Mutating an antibody Fv against a copper-exporting ATPase

The target is the putative copper-exporting P-type ATPase A from Methanosarcinaceae, and the sequence used may be just one domain of it.

Target sequence: MTQEIININGMMCGHCQATVEKAIKAVKGVKNVKVDLEKKQAAVEYDDAATDMSKIKKAVTDAGYEVVV

Starting Fv: VH: EVQLVESGGGLVQPGGSLRLSCAASGFTFPIPIMHWVRQAPGKGLEWVASIHLIVGLIYYADSVKGRFTISADTSKNTAYLQMNSLRAEDTAVYYCARWGGDPSSNKLELYWGQGTLVTVSS VL: DIQMTQSPSSLSASVGDRVTITCRASQSVRTRLAWYQQKPGKAPKLLIYSASTLQSGVPSRFSGSRSGTDFTLTISSLQPEDFATYYCQQYWDLPLTFGQGTKVEIK

Predicted complex (target, then binder):
């Protein structure tokens, strides 16, 4: 299991948090996701045999949020 | 110039229906959440419903759940609130609100329309 | 649901007064707390978000603070244009909820 942090701009409220968590959790191979609105971060636990960070980051940008490099 | 314009309010009998619209224009960096918020005459603000304009994730206040339906047509940059089984306590000015601005520079604003009045009276 | 209890419900003050309005969340909302100003017949105007961040274009006499679940809006020197109703709102969790409002009136 791989654990990574994604920095995300544009999450203003609990609705944004719920959307990003849902979008990341829907990626095949993601086991856990926790969004922290205060830190502007998503903590993601995933199976690196099933997925990678580029697919997870794409789910965030497809939901309309900016991934910070 | 950023604008949100509500329309569709009016006078309706209890048990009736109305459809509100919220047309958005001028947004450069819109955050994809739209809210409906209402205010009964002389009363405070009450959140009604929210929609994520890209993903379609929707939430309703308990007071309207099952009676109101929020939707959006992104090709028209417009959100809707279908209000069914209206009651006297639904009488309010209905506002739409949406975040915009530049999230990378932390210059974010919540934009509000001017509101549309819904009166439910027998 | 997270209840927002705002106090006082109204207050009378004079131009130049320091005004303090408080808002208590029934459970933690972290810093996801906004303050709005509303004048009669107008839409609410955002003053402060993230508990203490001043919205662009809002005068520096407005400030916000947090102690646990207690939040404070302070107007350091009340001006004639500040007579209005003020609302707090949490946006940490759903449903989004508002305080009941504080009407600030001229003495």
């Amino acid at each position: 299991m791989t654990q990574e942090i994604i920095n995300i701009n544009g999450m203003m409220c609990g609705h944004c948090q719920a959307t990003v968590e849902k979008a990341i959790k829907a990626v095949k191979g993601v086991k856990n996701v926790k969004v922290d609105l205060e830190k502007k971060q998503a903590a993601v636990e995933y199976d690196d045999a099933a997925t990678d960070m580029s697919k997870i980051k794409k789910a965030v940008t497809d939901a309309g949020y900016e991934v910070v490099v | 110039e950023v604008q949100l314009v509500e329309s569709g309010g009016g006078l309706v009998q209890p048990g009736g229906s109305l459809r509100l619209s919220c047309a958005a224009s001028g947004f450069t960096f819109p955050i994809p959440i739209m809210h409906w918020v209402r205010q009964a005459p002389g009363k405070g603000l009450e959140w009604v419903a929210s929609i994520h304009l890209i993903v379609g994730l929707i939430y309703y206040a308990d007071s309207v759940k099952g009676r109101f339906t929020i939707s959006a047509d992104t090709s028209k940059n417009t959100a809707y609130l279908q209000m069914n089984s209206l009651r006297a306590e639904d009488t309010a000015v209905y506002y739409c609100a949406r975040w915009g601005g530049d999230p990378s520079s932390n210059k974010l604003e919540l934009y509000w329309g001017q509101g549309t009045l819904v009166t439910v009276s027998s | 649901d997270i209840q927002m209890t705002q106090s006082p419900s109204s207050l009378s003050a004079s131009v130049g007064d320091r005004v303090t309005i408080t808002c208590r969340a029934s459970q933690s909302v972290r810093t996801r707390l906004a303050w709005y100003q509303q004048k009669p017949g107008k839409a609410p105007k955002l003053l402060i978000y993230s508990a203490s961040t001043l919205q662009s274009g809002v005068p520096s006499r407005f400030s916000g603070s947090r102690s646990g679940t207690d939040f404070t809006l302070t107007i350091s020197s009340l001006q004639p244009e500040d007579f209005a109703t003020y609302y707090c709102q949490q946006y940490w969790d759903l449903p989004l909820t508002f305080g009941q409002g504080t009407k600030v009136e001229i003495k």

The site centers on the target's M12–C13 loop and the helix that follows, including G14, H15, C16 and T19. L37 and E38 flank it on one side, and A63, Y65 and E66 on the other. Numbering is sequential along each chain, with no antibody scheme applied. Antibody residues are marked heavy-chain or light-chain, and the residues they contact are the target's.

All structures here are predictions, and every verdict on binding is computed from their interfaces rather than measured. Each step mutates the baseline, meaning the best design so far.

Step 1. The mutations are heavy-chain H52S, Y59N and W99V. H52 packs against T19 and Y65 and hydrogen-bonds to Y65 and the A63 backbone, Y59 rests on H15 and A18, and W99 on M12. Predicted binding versus the baseline: weaker. S52 hydrogen-bonds to H15 and T19 instead, N59 only grazes H15, and V99 has no consistent contact. Replacing three rings with small side chains probably gives up too much packing, though their effects can't be separated.

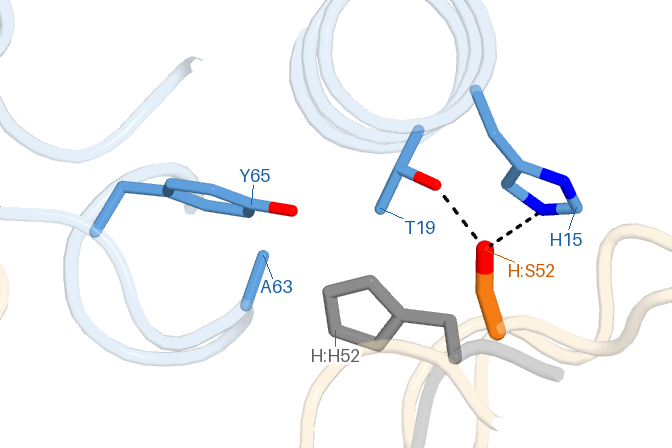
Heavy-chain H52S near H15, T19, A63 and Y65, with the old side chain gray, the new one orange and target residues blue. The close-ups each come from a single predicted structure, whose polar contacts are dashed; the description keeps to bonds found in a majority of the models.

Step 2. Heavy-chain H52D and I54R come with light-chain T31I. H52 bridges T19, A63 and Y65, I54 packs against A63, and T31 hydrogen-bonds to E38. Predicted binding goes down sharply. The complex can't be modelled reliably, so there are no new contacts to read. Two new charges by a largely nonpolar patch could be responsible, as could losing the threonine hydroxyl.

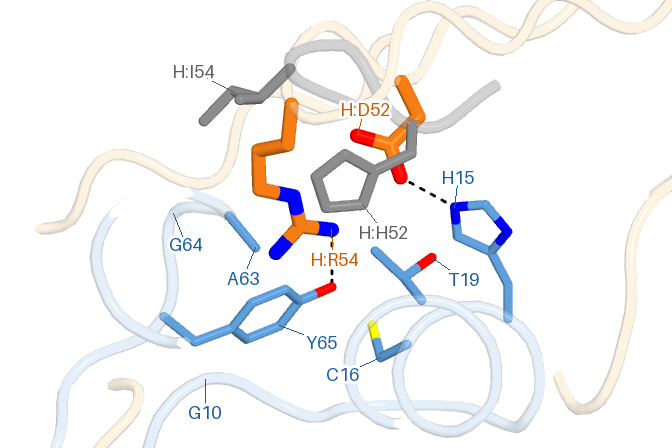
Heavy-chain I54R and H52D with target G10, H15, C16, T19, A63, G64 and Y65.

Step 3. Light-chain L94Y changes a CDR-L3 leucine that lies against H15. The computed verdict is strongly detrimental. No dependable binding arrangement emerges. My guess is that a broad, rigid ring doesn't fit the space beside H15.

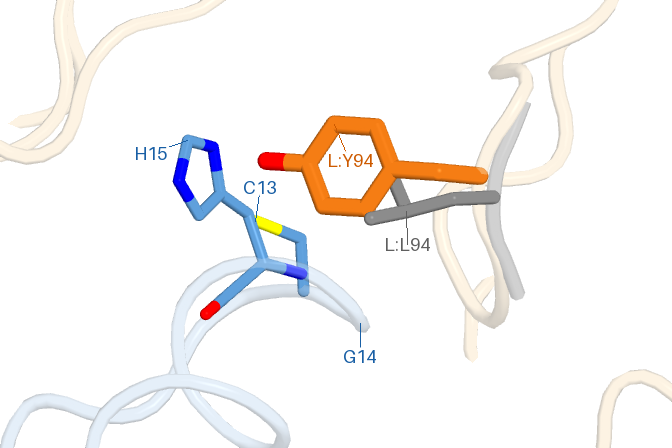
Light-chain L94Y, laid onto the earlier design's pose, with target C13, G14 and H15.

Step 4. Light-chain Y91K replaces a tyrosine that packs against M12 and C13 and makes a backbone-to-backbone hydrogen bond with G14. The variant is predicted to bind about equally well, and the baseline stays. K91 loses M12 but keeps the C13 contact and the G14 bond. The ring looks dispensable, plausibly because the hydrogen bond needs only the main chain and lysine's methylenes can still cover C13.

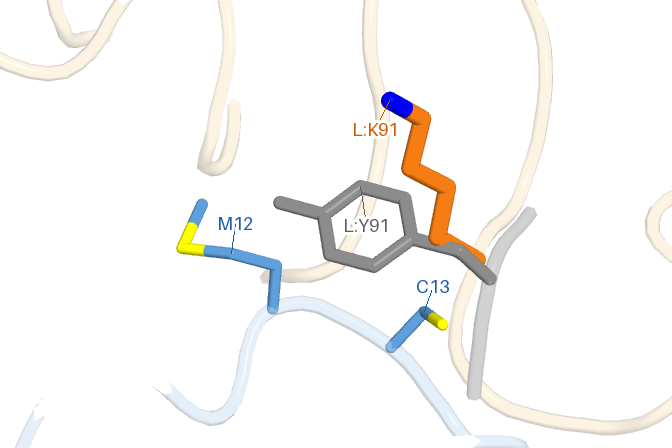
Light-chain Y91K beside target M12 and C13.

Step 5. This step combines heavy-chain I33Y and H52N with light-chain W92N. I33 sits on H15 and C16, H52 spans T19, A63 and Y65, and W92 covers L37. Modelled binding worsens. Y33 keeps H15 and hydrogen-bonds to T19 but leaves C16, N52 only brushes the histidine's partners, and N92 trades L37 for a backbone bond with G14. Heavy-chain L57 also loses its hold on H15. The new polar contacts apparently don't repay what is lost.

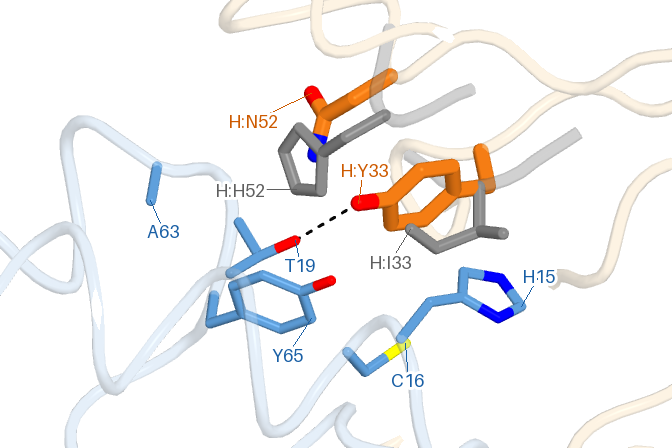
Heavy-chain I33Y and H52N with target H15, C16, T19, A63 and Y65.

Step 6. Heavy-chain V55L lengthens a CDR-H2 valine that sits against T19 and A63. Against the baseline, predicted binding is weaker. The model can't place the antibody with confidence. Both residues are hydrophobic, so shape is the likely issue: leucine reaches farther and branches later, which may not suit this spot between two helices.

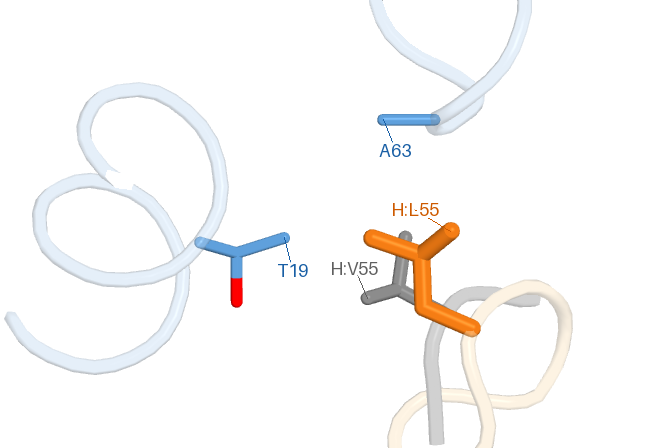
Heavy-chain V55L beside target T19 and A63.

Step 7. Heavy-chain H52D now appears alone, replacing the ring that packs against T19 and Y65 and hydrogen-bonds to Y65 and the A63 backbone. Expected binding drops steeply, with no trustworthy model of the complex. Aspartate is shorter, has no ring, and normally can't donate a hydrogen bond to a backbone carbonyl. This mutation could account for step 2 by itself, which leaves its companions there unjudged.

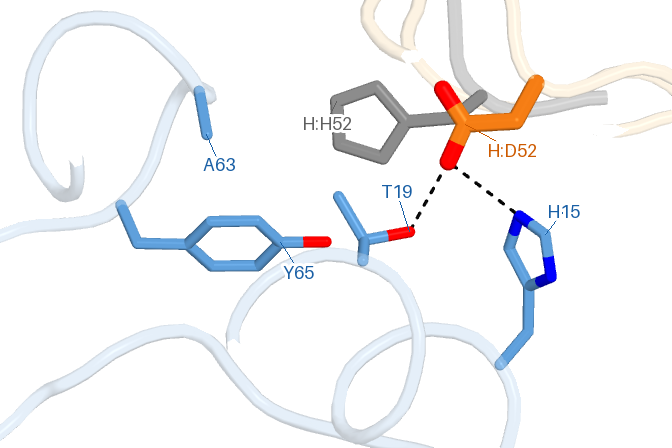
Heavy-chain H52D with target H15, T19, A63 and Y65.

Step 8. Heavy-chain I51P alters a residue that only skims H15. In the computation, it proves highly detrimental. No reliable complex results, and so faint a contact can't explain that. Proline removes a backbone NH and restricts the chain, so it may distort CDR-H2 right between the contact residues at heavy-chain 50 and 52.

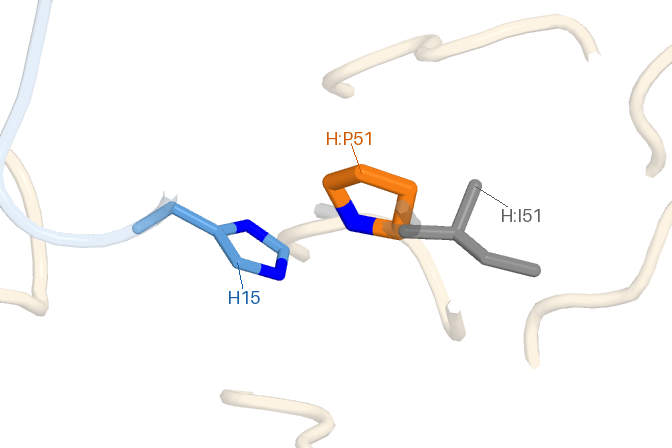
Heavy-chain I51P, laid onto the earlier design's pose, with target H15.

Step 9. Heavy-chain S50L puts a leucine where a small serine lies against H15. The prediction is that this variant binds much worse. Its position on the target becomes uncertain. H15 is already surrounded by heavy-chain I33, L57 and Y59 and light-chain L94, so there is probably little room for more bulk.

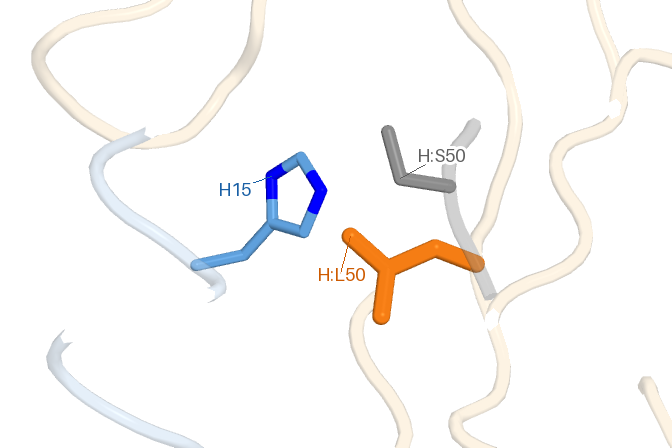
Heavy-chain S50L beside target H15.

Step 10. Light-chain L94M returns to the CDR-L3 leucine that touches H15. Predicted binding improves, and this becomes the baseline. M94 packs against H15 too, so the contacts alone don't explain the gain. Taken with the tyrosine in step 3, it suggests that a slim, flexible side chain settles into this space more easily than a branched or aromatic one.

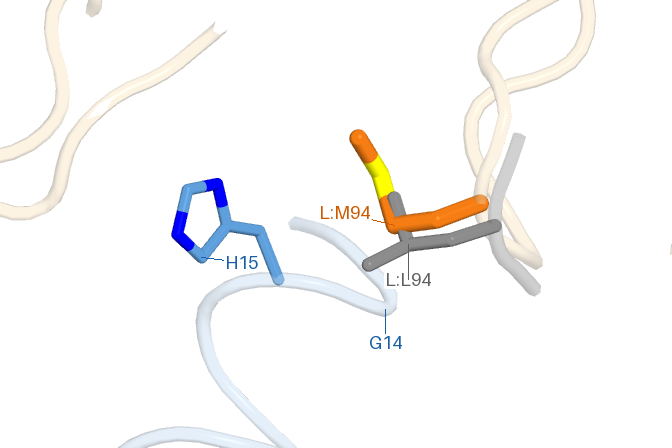
Light-chain L94M beside target G14 and H15.

Step 11. Heavy-chain I54H and L108V are joined by light-chain R32V. I54 touches A63 and L108 touches M12. In this baseline, R32 packs against L37, forms a salt bridge with E38, and hydrogen-bonds to the backbones of M11, M12 and L37. Compared with the baseline, computed binding is far weaker. With no credible complex and three separate patches altered, I can't single out a cause.

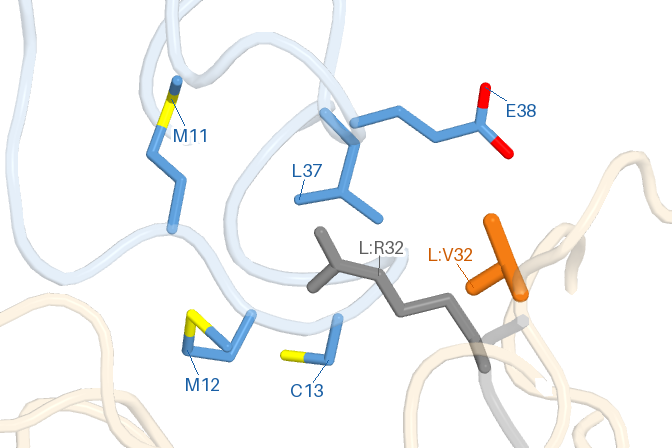
Light-chain R32V with target M11, M12, C13, L37 and E38.

Step 12. Heavy-chain S104N changes a CDR-H3 serine in glancing contact with N9 and E66. Predicted binding stays put, and the mutation isn't kept. N104 touches the same residues just as lightly. Swapping one small polar group for another at the rim probably changes little.

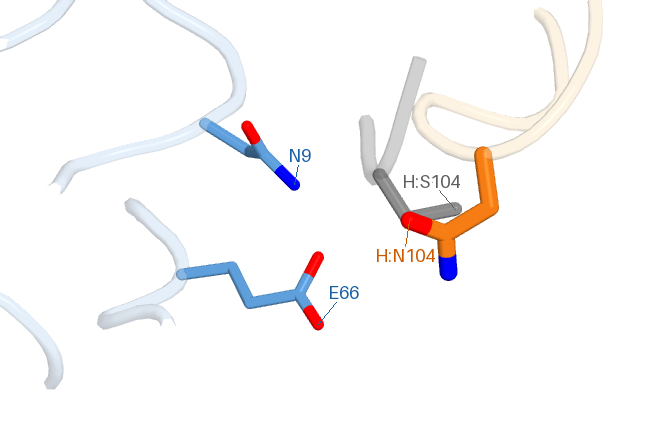
Heavy-chain S104N near target N9 and E66.

Step 13. The mutations are heavy-chain F29R and light-chain R32L and Y91E. F29 has no lasting target contact, R32 has its hydrogen-bond network and E38 salt bridge, and Y91 touches M12, C13 and G14. The modelled verdict is strongly beneficial, and all three enter the baseline. R29 forms a salt bridge with E66, L32 packs against L37 and E38, and E91 keeps C13 and the G14 backbone bond, as lysine did. Heavy-chain S50 gains a hydrogen bond to H15, while heavy-chain D102 ends up near the like-charged E66.

Leucine may cover its patch without the cost of stripping water from an arginine, and the new salt bridge may help, but no mutation is isolated. The arginine network at light-chain 32 is evidently not required in this combination.

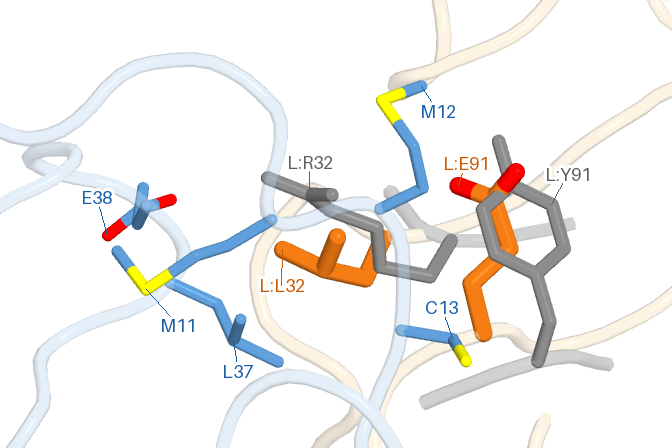
Light-chain R32L and Y91E with target M11, M12, C13, L37 and E38.

Step 14. Heavy-chain H52D and I54R return, this time with heavy-chain W99F. H52 holds T19, A63 and Y65, I54 rests on A63, and W99 on M12. The variant is expected to bind far worse. Once more there is no convincing complex. That fits step 7 and suggests the newer baseline still can't accommodate H52D, so we learn little about the other two mutations.

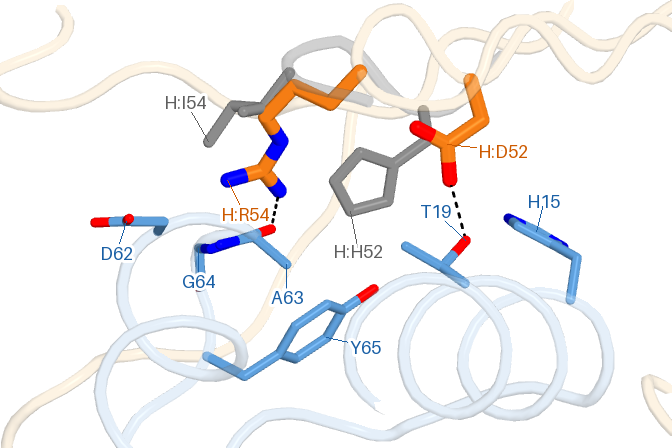
Heavy-chain H52D and I54R with target H15, T19, D62, A63, G64 and Y65.

Step 15. Heavy-chain I33V and S104T are combined with light-chain R30L. I33 packs against H15 and C16, S104 grazes N9 and E66, and R30 now forms a salt bridge with E38. Computed binding worsens greatly. V33 no longer reaches C16, T104 remains peripheral, and L30 touches E38 without pairing with its charge. Light-chain L32 also loses its E38 contact. The losses at C16 and E38 are the likeliest causes, although neither is tested alone.

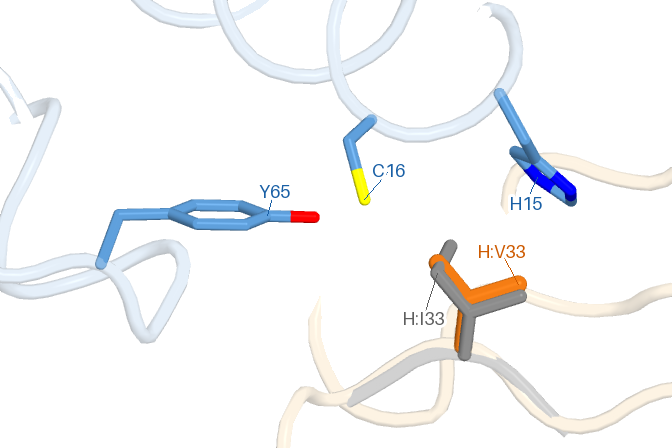
Heavy-chain I33V with target H15, C16 and Y65.

Step 16. Heavy-chain H35Y changes a CDR-H1 histidine that scarcely reaches C13. Relative to the baseline, predicted binding is stronger, so the mutation is carried forward. Y35 packs against C13, presumably because the longer side chain closes a gap. The salt bridge from heavy-chain R29 to E66 disappears, so the design evidently doesn't depend on it.

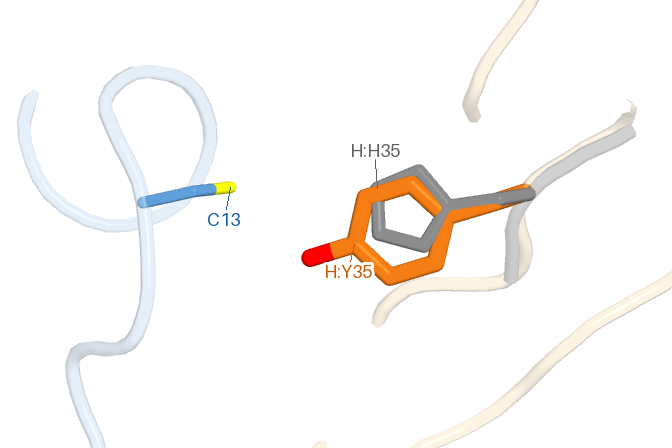
Heavy-chain H35Y beside target C13.

Step 17. This step makes heavy-chain H52N, P103Y and L108D. H52 packs against and hydrogen-bonds to the A63 and Y65 patch while touching T19, P103 lies on N9 and G10, and L108 on M12. Modelled binding goes down a long way. N52 keeps only the A63 backbone bond, neither Y103 nor D108 holds a contact, and heavy-chain V55 comes off T19. The combined loss of packing probably explains it, and aspartate is a poor chemical match for methionine.

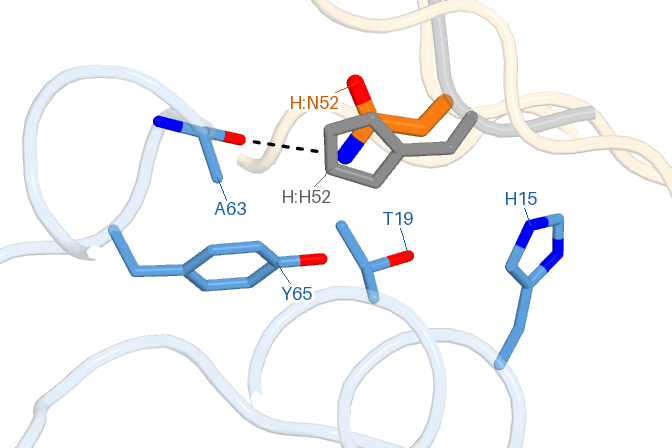
Heavy-chain H52N with target H15, T19, A63 and Y65.

Step 18. Heavy-chain S50D replaces the serine that now hydrogen-bonds to H15. The predicted verdict is detrimental, so the baseline stands. D50 keeps a hydrogen bond to H15 and adds packing there, and heavy-chain H52 touches H15 as well, so the contacts don't explain the decline. Burying a carboxylate may cost more than it returns. As with leucine in step 9, the site may also be too tight for anything larger than serine.

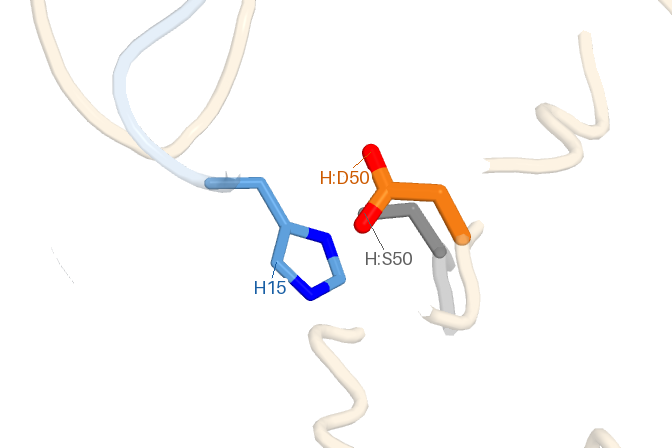
Heavy-chain S50D beside target H15.

The best design is the one from step 16, carrying heavy-chain F29R and H35Y and light-chain R32L, Y91E and L94M. It is predicted to bind far better than the starting Fv, with a confidently modelled interface.

Final Fv: VH: EVQLVESGGGLVQPGGSLRLSCAASGFTRPIPIMYWVRQAPGKGLEWVASIHLIVGLIYYADSVKGRFTISADTSKNTAYLQMNSLRAEDTAVYYCARWGGDPSSNKLELYWGQGTLVTVSS VL: DIQMTQSPSSLSASVGDRVTITCRASQSVRTLLAWYQQKPGKAPKLLIYSASTLQSGVPSRFSGSRSGTDFTLTISSLQPEDFATYYCQQEWDMPLTFGQGTKVEIK

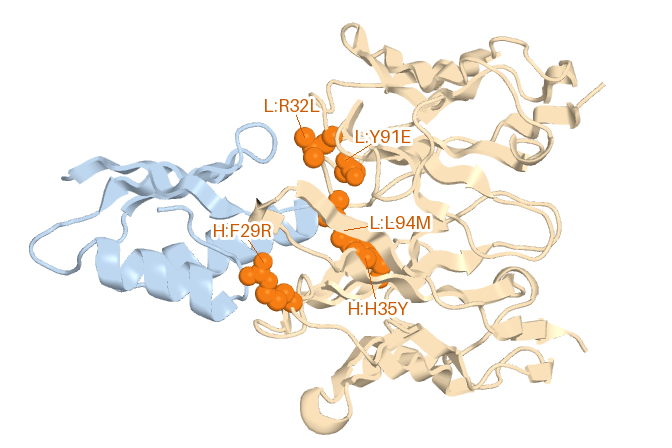
The whole final complex, with the target pale blue, the antibody pale orange and side chains that differ from the start as orange spheres.

So what does this target want? The predictions favor a close fit around H15, with a small hydrogen-bonding serine at heavy-chain 50 and a flexible methionine at light-chain 94. Heavy-chain I33, L57 and Y59 complete that enclosure. Across T19, A63 and Y65, they favor histidine at heavy-chain 52, which both packs and hydrogen-bonds, with a compact valine at 55. Every variant lacking that histidine fares worse, though only aspartate is tested alone.

At C13, the predictions favor the reach of tyrosine at heavy-chain 35. Light-chain 91 accepts quite different side chains, each keeping the C13 contact and G14 backbone bond. On evidence from combined mutations only, they also favor hydrophobic cover for M12 from heavy-chain W99 and L108, cover for L37 from light-chain L32 and W92, and arginine at light-chain 30 near E38.

The models argue against extra bulk at heavy-chain 50 or 55, tyrosine at light-chain 94, aspartate at heavy-chain 50 or 52, and proline at heavy-chain 51. Be wary, too, of trading well-fitted packing for an extra hydrogen bond.